# Reshaping a minibinder against a PASTA domain

Our target was a PASTA domain-containing protein from Eubacteriales, with this sequence: MAAPVGGKVFSEILPYLEVNQGNKDEIQEMEKVETPDIMGKTVREAEKVLKERNLNMSMETEEVDKEVAIIKEQVPQAGITVNSGSLVYVKIE

Our starting point was an 86-residue minibinder: MSSPMSEEDLEEFLEAFQNYVKKAKGKSKKIGKIALAIIENIVDPEDALETLYQFAKMLQEEDPDGAEELLAFLEEQLKKYEKKNS

A model of the two together, with the target as the first chain:
């Protein structure tokens, strides 16, 4: 008599068959966060604030003195709800 | 009464914007991909549209022709949805 073929065989066999279990419980739940206000902060301060919120910073220039350069514009603007891991694009002088 | 953008309208807009970015070249394409990544993560469709407008104006110094083209695209898309309610 064949065992129940509805997939139970793999779940009851030794752990080396557990490779398939990693995919069946992946529920994609996006954490939401409000975009912080980083206007007027230095780049260093803004990076710290965004990191604490699980947000990333991007800007046009890669050559910046993080202690001196000031955030002049941000996108998205403060208060807009976004998914965690989202990008905040900034413009410095 | 206005209903400028539903979730379905946002999905249609994002698809159109993806095609716009696909046609873009060089720096405009790179910036367009950033804009798409930003707005697809915004929860509220109206915030997404406003954010894209802000981003487009932001890039005027970096790519004035690309910014103007993006703003024209956005105005045409917004006009389309607003006229549906007239």
């Amino acid at each position: 008599m064949a065992a129940p073929v509805g997939g139970k065989v793999f779940s009851e066999i030794l752990p080396y068959l557990e490779v398939n279990q990693g995919n069946k419980d992946e529920i994609q739940e996006m954490e939401k966060v409000e975009t912080p206000d980083i206007m007027g902060k230095t780049v260093r301060e803004a990076e710290k604030v965004l990191k604490e919120r699980n947000l990333n910073m991007s800007m046009e220039t890669e050559e910046v003195d993080k202690e001196v350069a000031i955030i002049k514009e941000q996108v998205p603007q403060a208060g807009i709800t976004v998914n965690s891991g989202s990008l905040v694009y900034v413009k410095i002088e | 009464m206005s209903s400028p953008m539903s979730e379905e309208d946002l999905e249609e807009f994002l698809e159109a914007f993806q095609n716009y970015v696909k046609k873009a070249k060089g720096k405009s394409k790179k910036i367009g991909k950033i804009a798409l990544a930003i707005i697809e993560n915004i929860v509220d469709p109206e915030d997404a549209l406003e954010t894209l407008y802000q981003f487009a104006k932001m890039l005027q110094e970096e790519d004035p022709d690309g910014a103007e083209e993006l703003l024209a695209f956005l105005e045409e898309q917004l006009k389309k949805y607003e006229k549906k309610n007239s």

The site was mostly a surface of strands. There the target offered Val75, Ile80, Leu87 and Tyr89, with Pro76 in an adjoining loop, among polar and charged residues such as Glu60, Glu73, Thr81, Asn83 and Lys91. The binder met it with helix 2, helix 3 and the loop between them.

All the structures and binding outcomes here came from computation, and none from measurement. A script chose the mutations, and each trial was built on and compared with the best design so far, the incumbent.

## 1. Thr51Leu/Phe55His

With Thr51Leu/Phe55His, the binder's predicted hold on the target loosened sharply. In helix 3, Thr51 had rested on the target's Pro76, and Phe55 on its Val75 and Tyr89. The variant could not be placed reliably, so there were no new contacts to read. A polar histidine may have suited that greasy patch poorly, though leucine could also have been responsible. The starting design remained the incumbent.

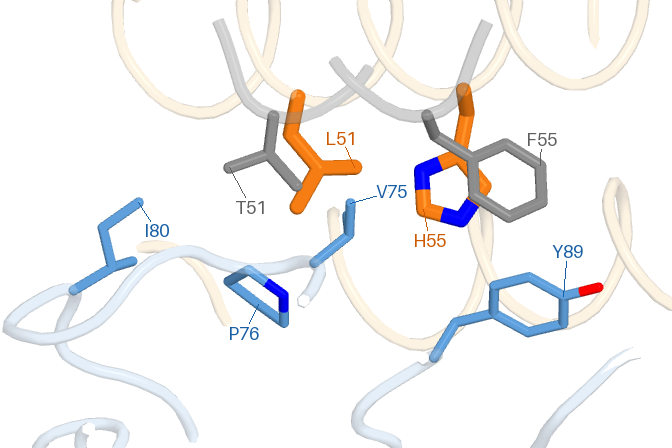
Thr51Leu/Phe55His laid onto the earlier pose near the target's Val75, Pro76, Ile80 and Tyr89, with old side chains gray, new ones orange and target residues blue. Dashes in these pictures mark polar contacts in a single prediction; a bond that most other predictions lack is treated as absent in the text.

## 2. Ile39Val/Asp47Tyr

We checked Ile39Val/Asp47Tyr in silico, and it looked like a wash. Position 39, in helix 2, made no lasting contact with either side chain. In helix 3, tyrosine lay against the target's Ile80 as aspartate had, while the binder's Ile42 slipped off Pro76. Apparently position 47 had room for a ring but little use for one. We kept neither mutation.

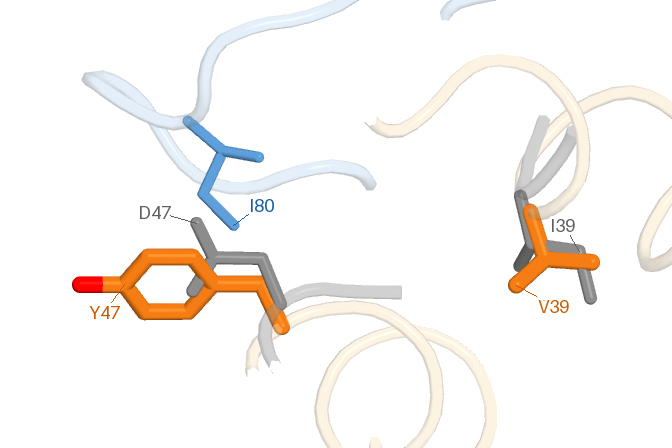
Asp47Tyr and Ile39Val with the target's Ile80, the old binder laid onto the new pose.

## 3. Ala16Ser/Val21Ile

With Ala16Ser/Val21Ile installed, the binder was predicted to be about equivalent. Both positions lay in helix 1, and neither engaged the target before or after. The pose moved, but the incumbent stayed.

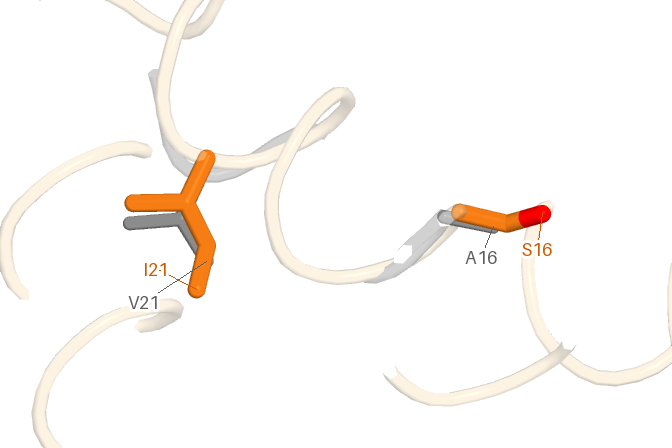
Ala16Ser/Val21Ile, the old binder laid onto the new pose, with no target residue near enough to draw.

## 4. Met1Ser/Glu7Gln

Binding-wise, the Met1Ser/Glu7Gln variant was predicted to be improved. Neither the first residue of the chain nor position 7 in helix 1 had a steady contact with the target, in old form or new, so the contacts did not explain the gain. This became the incumbent.

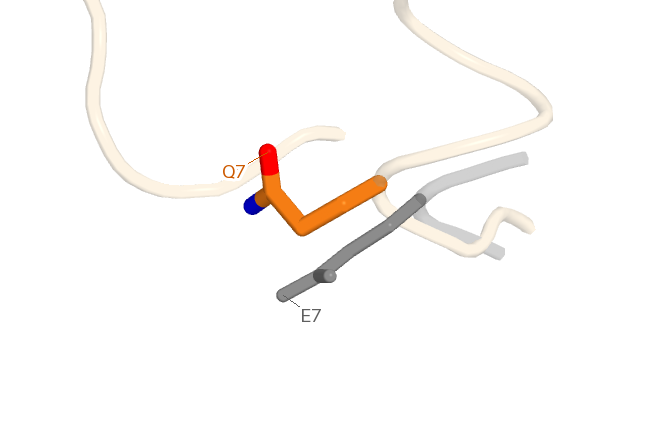
Glu7Gln, with no target residue within drawing range.

## 5. Thr51Leu/Met58Trp

What happened to modelled binding with Thr51Leu/Met58Trp was that it went down steeply. Leu51 kept the target's Pro76 and added Val75. Met58, in helix 3, had stretched across the target's Glu73, Gln74, Val75, Tyr89 and Lys91, with a backbone hydrogen bond to Lys91. Tryptophan retained most of that packing but lost Gln74 and the hydrogen bond.

Notice that touching much the same residues was not enough. A rigid ring may have fitted less well than flexible methionine, but Thr51Leu had now appeared in two large setbacks, so the cause stayed open. Both mutations were dropped.

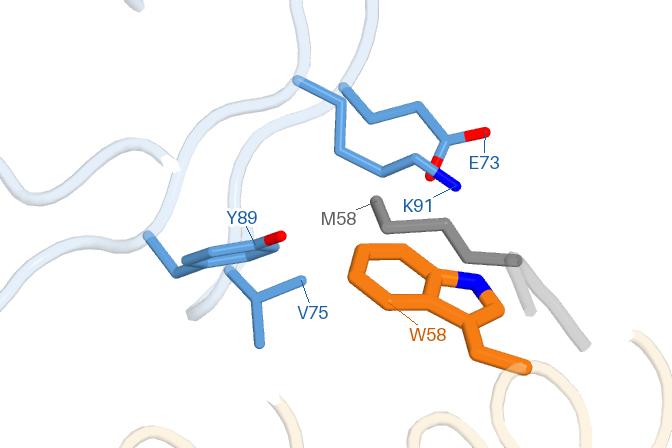
Met58Trp by the target's Glu73, Val75, Tyr89 and Lys91, the old binder laid onto the new pose.

## 6. Val43Trp/Asp47Phe/Met58Tyr

Honestly, the Val43Trp/Asp47Phe/Met58Tyr mutant looked like a long step backward in predicted binding. Val43, in the binder's loop, had packed against the target's Lys32, Thr81 and Val82 and paired backbone to backbone with Thr81. Tryptophan kept Lys32 but traded the rest for packing and a hydrogen bond at Asn83. Phe47 still met Ile80, while Tyr58 let go of Gln74, Val75 and Tyr89.

The pose shifted, and the binder's Glu61 lost its salt bridge to Lys91. The bulky rings may have unseated both ends of the interface, and we kept none of them.

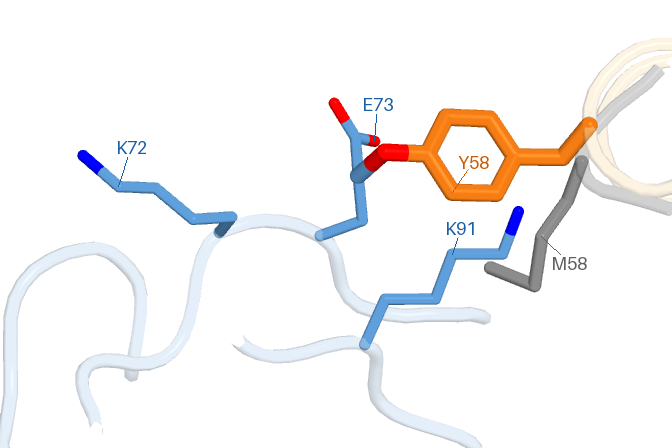
Met58Tyr by the target's Lys72, Glu73 and Lys91, the old binder laid onto the new pose.

## 7. Ile42Val/Leu59Thr

With Ile42Val/Leu59Thr, the binder's computed hold was essentially unchanged. Ile42, in the loop, had sat on the target's Pro76 and Ile80; the shorter valine merely brushed those, along with Thr81 and Val82. In helix 3, threonine gave up Leu59's faint touch on Tyr89. Neither position seemed to need its full bulk, and the incumbent stood.

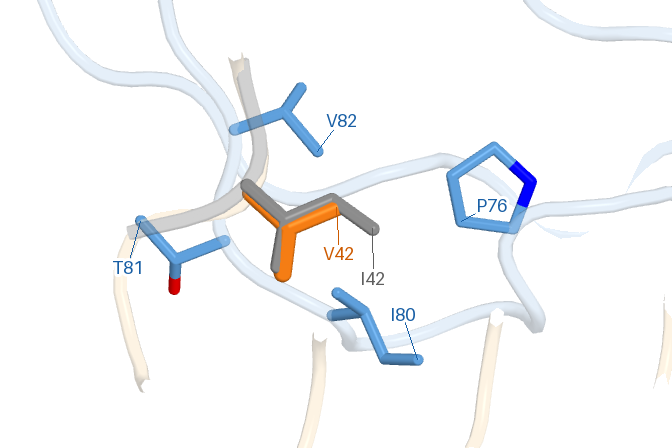
Ile42Val near the target's Pro76, Ile80, Thr81 and Val82.

## 8. Ile38Trp/Phe55Leu

Checked in silico, Ile38Trp/Phe55Leu looked like a major downgrade. Ile38, in helix 2, had nestled against the target's Val75, Pro76 and Leu87, and Phe55 had covered Val75 and Tyr89. No dependable pose emerged for the variant. Both replacements were hydrophobic, so shape was the likelier problem: tryptophan may have overfilled one spot, or leucine underfilled the other. The pair was discarded.

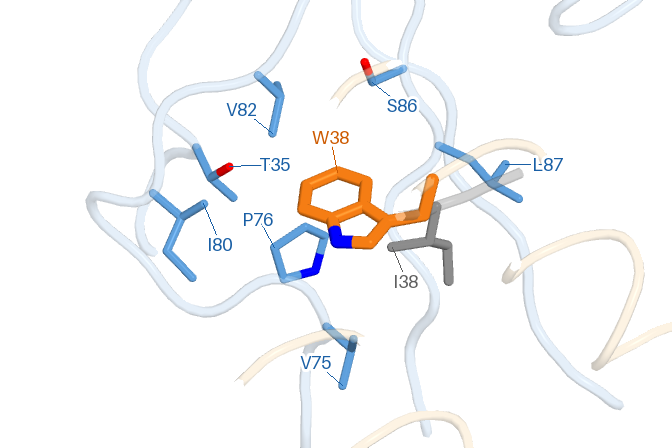
Ile38Trp laid onto the earlier pose, among target residues including Val75, Pro76, Ile80 and Leu87.

## 9. Lys27Arg/Ile42Arg/Asp47Trp

With Lys27Arg/Ile42Arg/Asp47Trp installed, the binder was predicted to be far inferior. Lys27, in helix 2, had been clear of the target, whereas Ile42 had lain on Pro76 and Ile80, and Asp47 on Ile80. Again the complex could not be modelled with confidence.

Position 42 had tolerated a smaller hydrophobe, but a long, charged arginine may have been hard to fit there. Tryptophan at 47 could have added crowding. Nothing was carried forward.

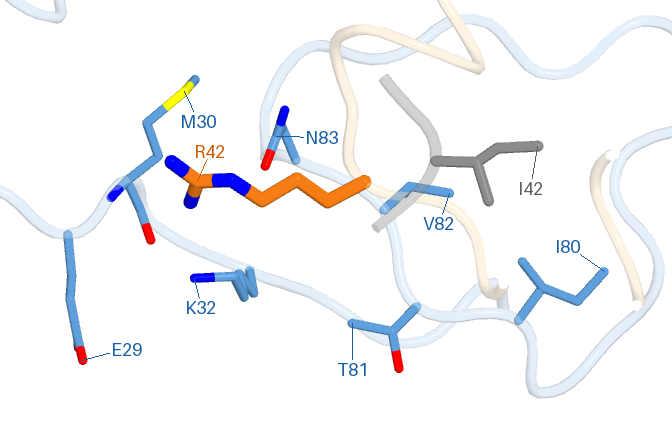
Ile42Arg laid onto the earlier pose, near target residues including Lys32, Ile80, Thr81 and Val82.

## 10. Glu61His/Glu62Asp

Binding-wise, the Glu61His/Glu62Asp variant was about unchanged in the prediction. In helix 3, Glu61 had formed a salt bridge with the target's Lys91, which histidine only grazed. Glu62 had packed on Lys91, close to the like-charged Glu60 of the target, and Asp62 now took over the bridge. One acid plausibly stood in for the other. We stayed with the incumbent.

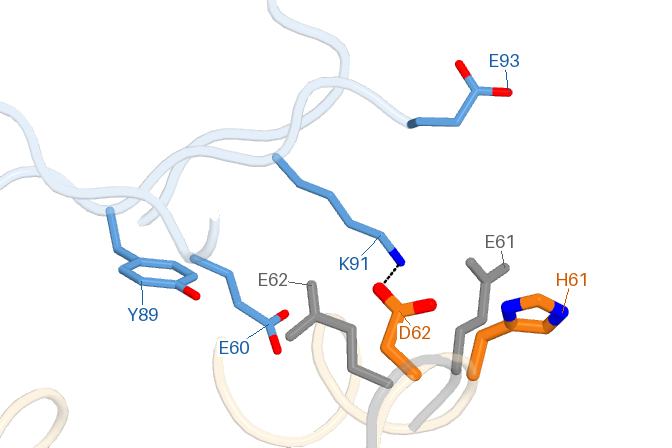
Glu61His/Glu62Asp with the target's Glu60, Tyr89, Lys91 and Glu93.

## 11. Ile31Leu/Ala37Arg

What happened to predicted binding with Ile31Leu/Ala37Arg was that it went up. Both mutations fell in helix 2. Ala37 had scarcely reached the target's Leu87, and arginine packed against it. Leu31 picked up a light touch on Tyr89 that isoleucine had lacked, while the binder's Ile42 came off Pro76.

Arginine has a hydrocarbon stem that can cover a leucine while its charged tip stays in water. That may have helped, although the mutations were never separated. Together they gave the new incumbent.

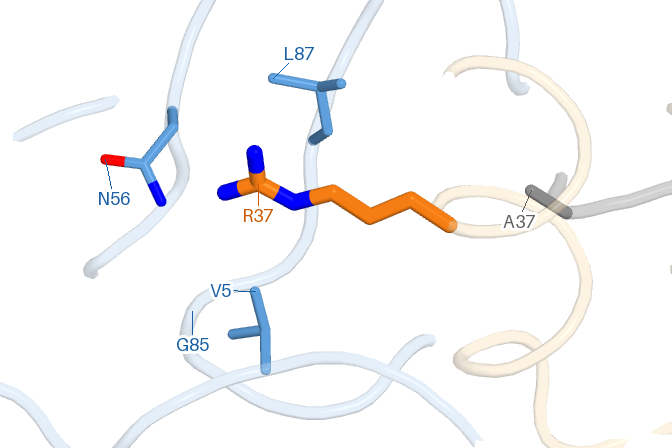
Ala37Arg near the target's Val5, Asn56, Gly85 and Leu87.

## 12. Phe55Tyr/Met58Gln

Honestly, the Phe55Tyr/Met58Gln mutant looked like a big step backward in the model. Tyr55 stayed on the target's Tyr89 but lost Val75. Gln58 kept Glu73 and the backbone hydrogen bond to Lys91, yet no longer packed on Gln74, Val75, Tyr89 or Lys91.

New contacts, from the binder's Ile38 to Val75, Ile42 to Pro76 and Gln54 to Gln77, did not make up the difference. Both mutations added polarity over a hydrophobic patch, which probably cost more than their similar shapes would suggest. We set them aside.

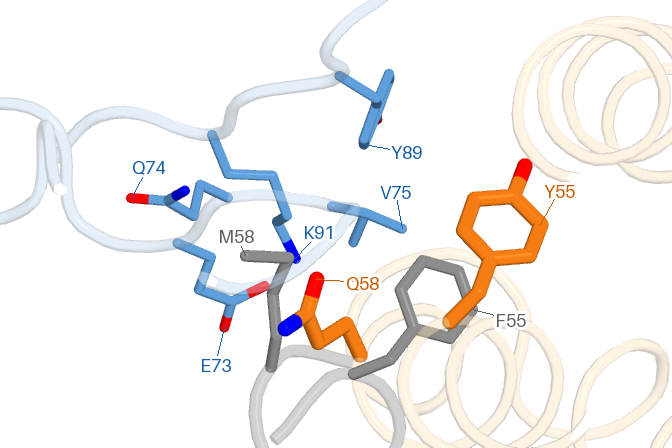
Phe55Tyr/Met58Gln with the target's Glu73, Gln74, Val75, Tyr89 and Lys91.

## 13. Glu40Lys/Met58Tyr/Glu62Asp

With Glu40Lys/Met58Tyr/Glu62Asp, the predicted hold on the target loosened. Position 40, in helix 2, only skimmed the target's Asn83 with either charge. Tyr58 kept Glu73, Val75 and Lys91 but lost Gln74, Tyr89 and the backbone hydrogen bond. Asp62 gave up Glu62's packing on Glu60 and its hydrogen bond to Tyr89, while remaining near Glu60's negative charge.

The binder's Ile42 regained Pro76, but thinner contact with Tyr89 may have mattered more. The incumbent held.

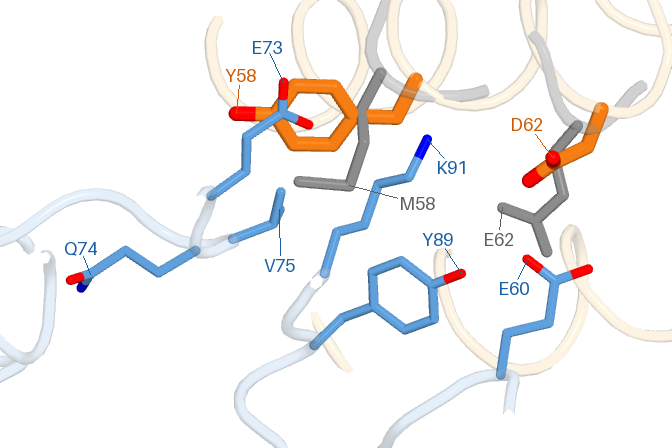
Met58Tyr and Glu62Asp among target residues including Glu60, Val75, Tyr89 and Lys91.

## 14. Asn19Arg/Lys30Arg/Leu59Met

We checked Asn19Arg/Lys30Arg/Leu59Met in silico, and it looked like an upgrade. Position 19 in helix 1 and position 59 in helix 3 had no steady target contact before or after. In helix 2, Arg30 just reached the target's Glu60, which lysine had not, and the binder's Met58 lost Gln74.

Attraction to Glu60 may have contributed, but so faint a contact explained little. All three mutations entered the incumbent.

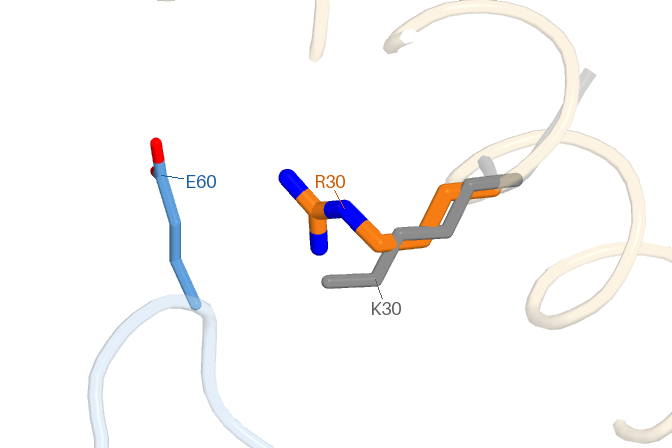
Lys30Arg and the target's Glu60.

## 15. Asp63Arg/Glu69Ile

With Asp63Arg/Glu69Ile installed, the binder was expected to be much inferior. Neither Asp63, in the loop after helix 3, nor Glu69, in helix 4, had engaged the target. Ile69 still did not, but Arg63 formed a salt bridge with the target's Glu60.

The pose shifted as well. The binder's Met58 gained Gln74 and Met59 gained Tyr89, but Asn41 lost a hydrogen bond to Asn83, Phe55 left Val75, and Glu62 lost the salt bridge it had by then made with Lys91. The new bridge apparently could not pay for those losses, and we kept neither mutation.

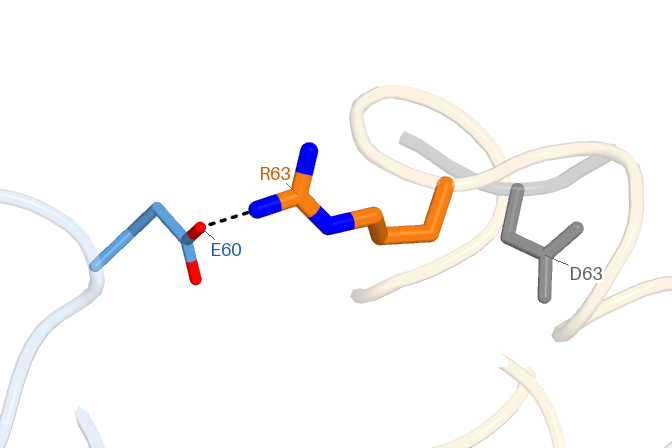
Asp63Arg and the target's Glu60.

## 16. Glu50Arg/Asp63Arg

Binding-wise, the Glu50Arg/Asp63Arg variant was predicted to be badly impaired. Neither acid had held a target contact. Arg50, in helix 3, only grazed the target's Gln77, and this time Arg63 found no partner.

The pose moved again. The binder's Lys27 bridged to Glu60, Leu31 packed on Tyr89 and Gln54 bonded to the backbone of Gln74, while Thr51 lost Pro76 and Glu62 lost its bridge to Lys91. Asp63Arg was common to both shifted variants, so aspartate may have helped shape that loop, though this was never isolated. The incumbent remained.

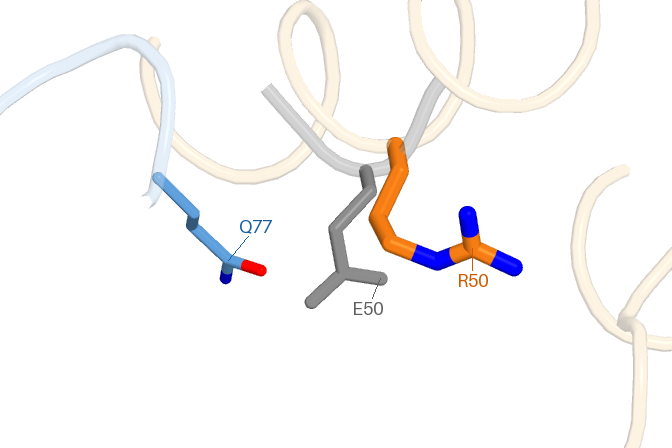
Glu50Arg and the target's Gln77, the old binder laid onto the new pose.

## 17. Ile38Val/Asn41Glu/Met58Phe

What happened to computed binding with Ile38Val/Asn41Glu/Met58Phe was that it fell a long way. Val38 kept the target's Pro76 and Leu87 and added Val75. At the end of helix 2, Glu41 preserved Asn41's hydrogen bonds to Asn83 and its packing on Ser86, but no longer packed on Asn83. Phe58 kept methionine's contacts except Tyr89, and the binder's Arg30 gained a salt bridge to Glu60.

Once more a ring at 58 accompanied a decline, perhaps through poorer fit, though either companion could have contributed. None was adopted.

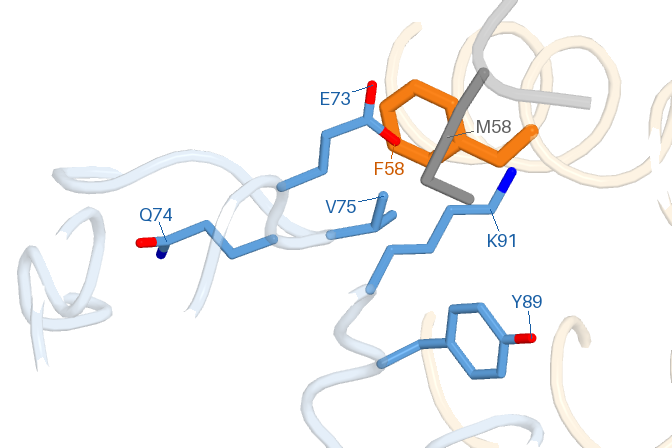
Met58Phe with the target's Glu73, Gln74, Val75, Tyr89 and Lys91.

## What the predictions favored

The best design came from trial 14 and carried Met1Ser/Glu7Gln/Asn19Arg/Lys30Arg/Ile31Leu/Ala37Arg/Leu59Met. It was predicted to bind far better than the start, through a confidently modelled interface.

Its sequence was: SSSPMSQEDLEEFLEAFQRYVKKAKGKSKRLGKIALRIIENIVDPEDALETLYQFAKMMQEEDPDGAEELLAFLEEQLKKYEKKNS

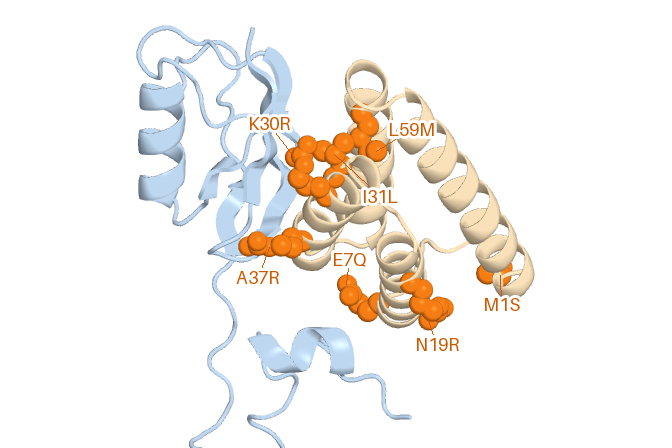
The final complex, with the target pale blue, the binder pale orange and side chains that differ from the start as orange spheres.

Every mutation we kept lay at the rim of the interface or away from it, and since none was tried alone, these lessons are inferences. At the centre, the predictions favored well-fitted hydrophobic side chains on the binder: Ile34 on the target's Tyr89, Ile38 on Pro76 and Leu87, Phe55 on Val75 and Tyr89, and flexible Met58 reaching from Glu73 across Val75 and Tyr89 to Lys91. Small Thr51 sat on Pro76.

Around the binder's loop, they favored Asn41 and compact Val43, whose backbones paired with the target's Asn83 and Thr81, and a modest hydrophobe at 42. At the rim, they favored Arg37's long side chain over Leu87, Gln54 bonding to Gln77, and an acid at 61 or 62 for Lys91.

The changes to avoid, by these predictions, were bulky rings at binder positions 38, 43 and 58, any replacement tried for Phe55 or Met58, leucine at 51, and arginine at 42 or 63. A new salt bridge to the target's Glu60 was no sign of progress when the established packing gave way.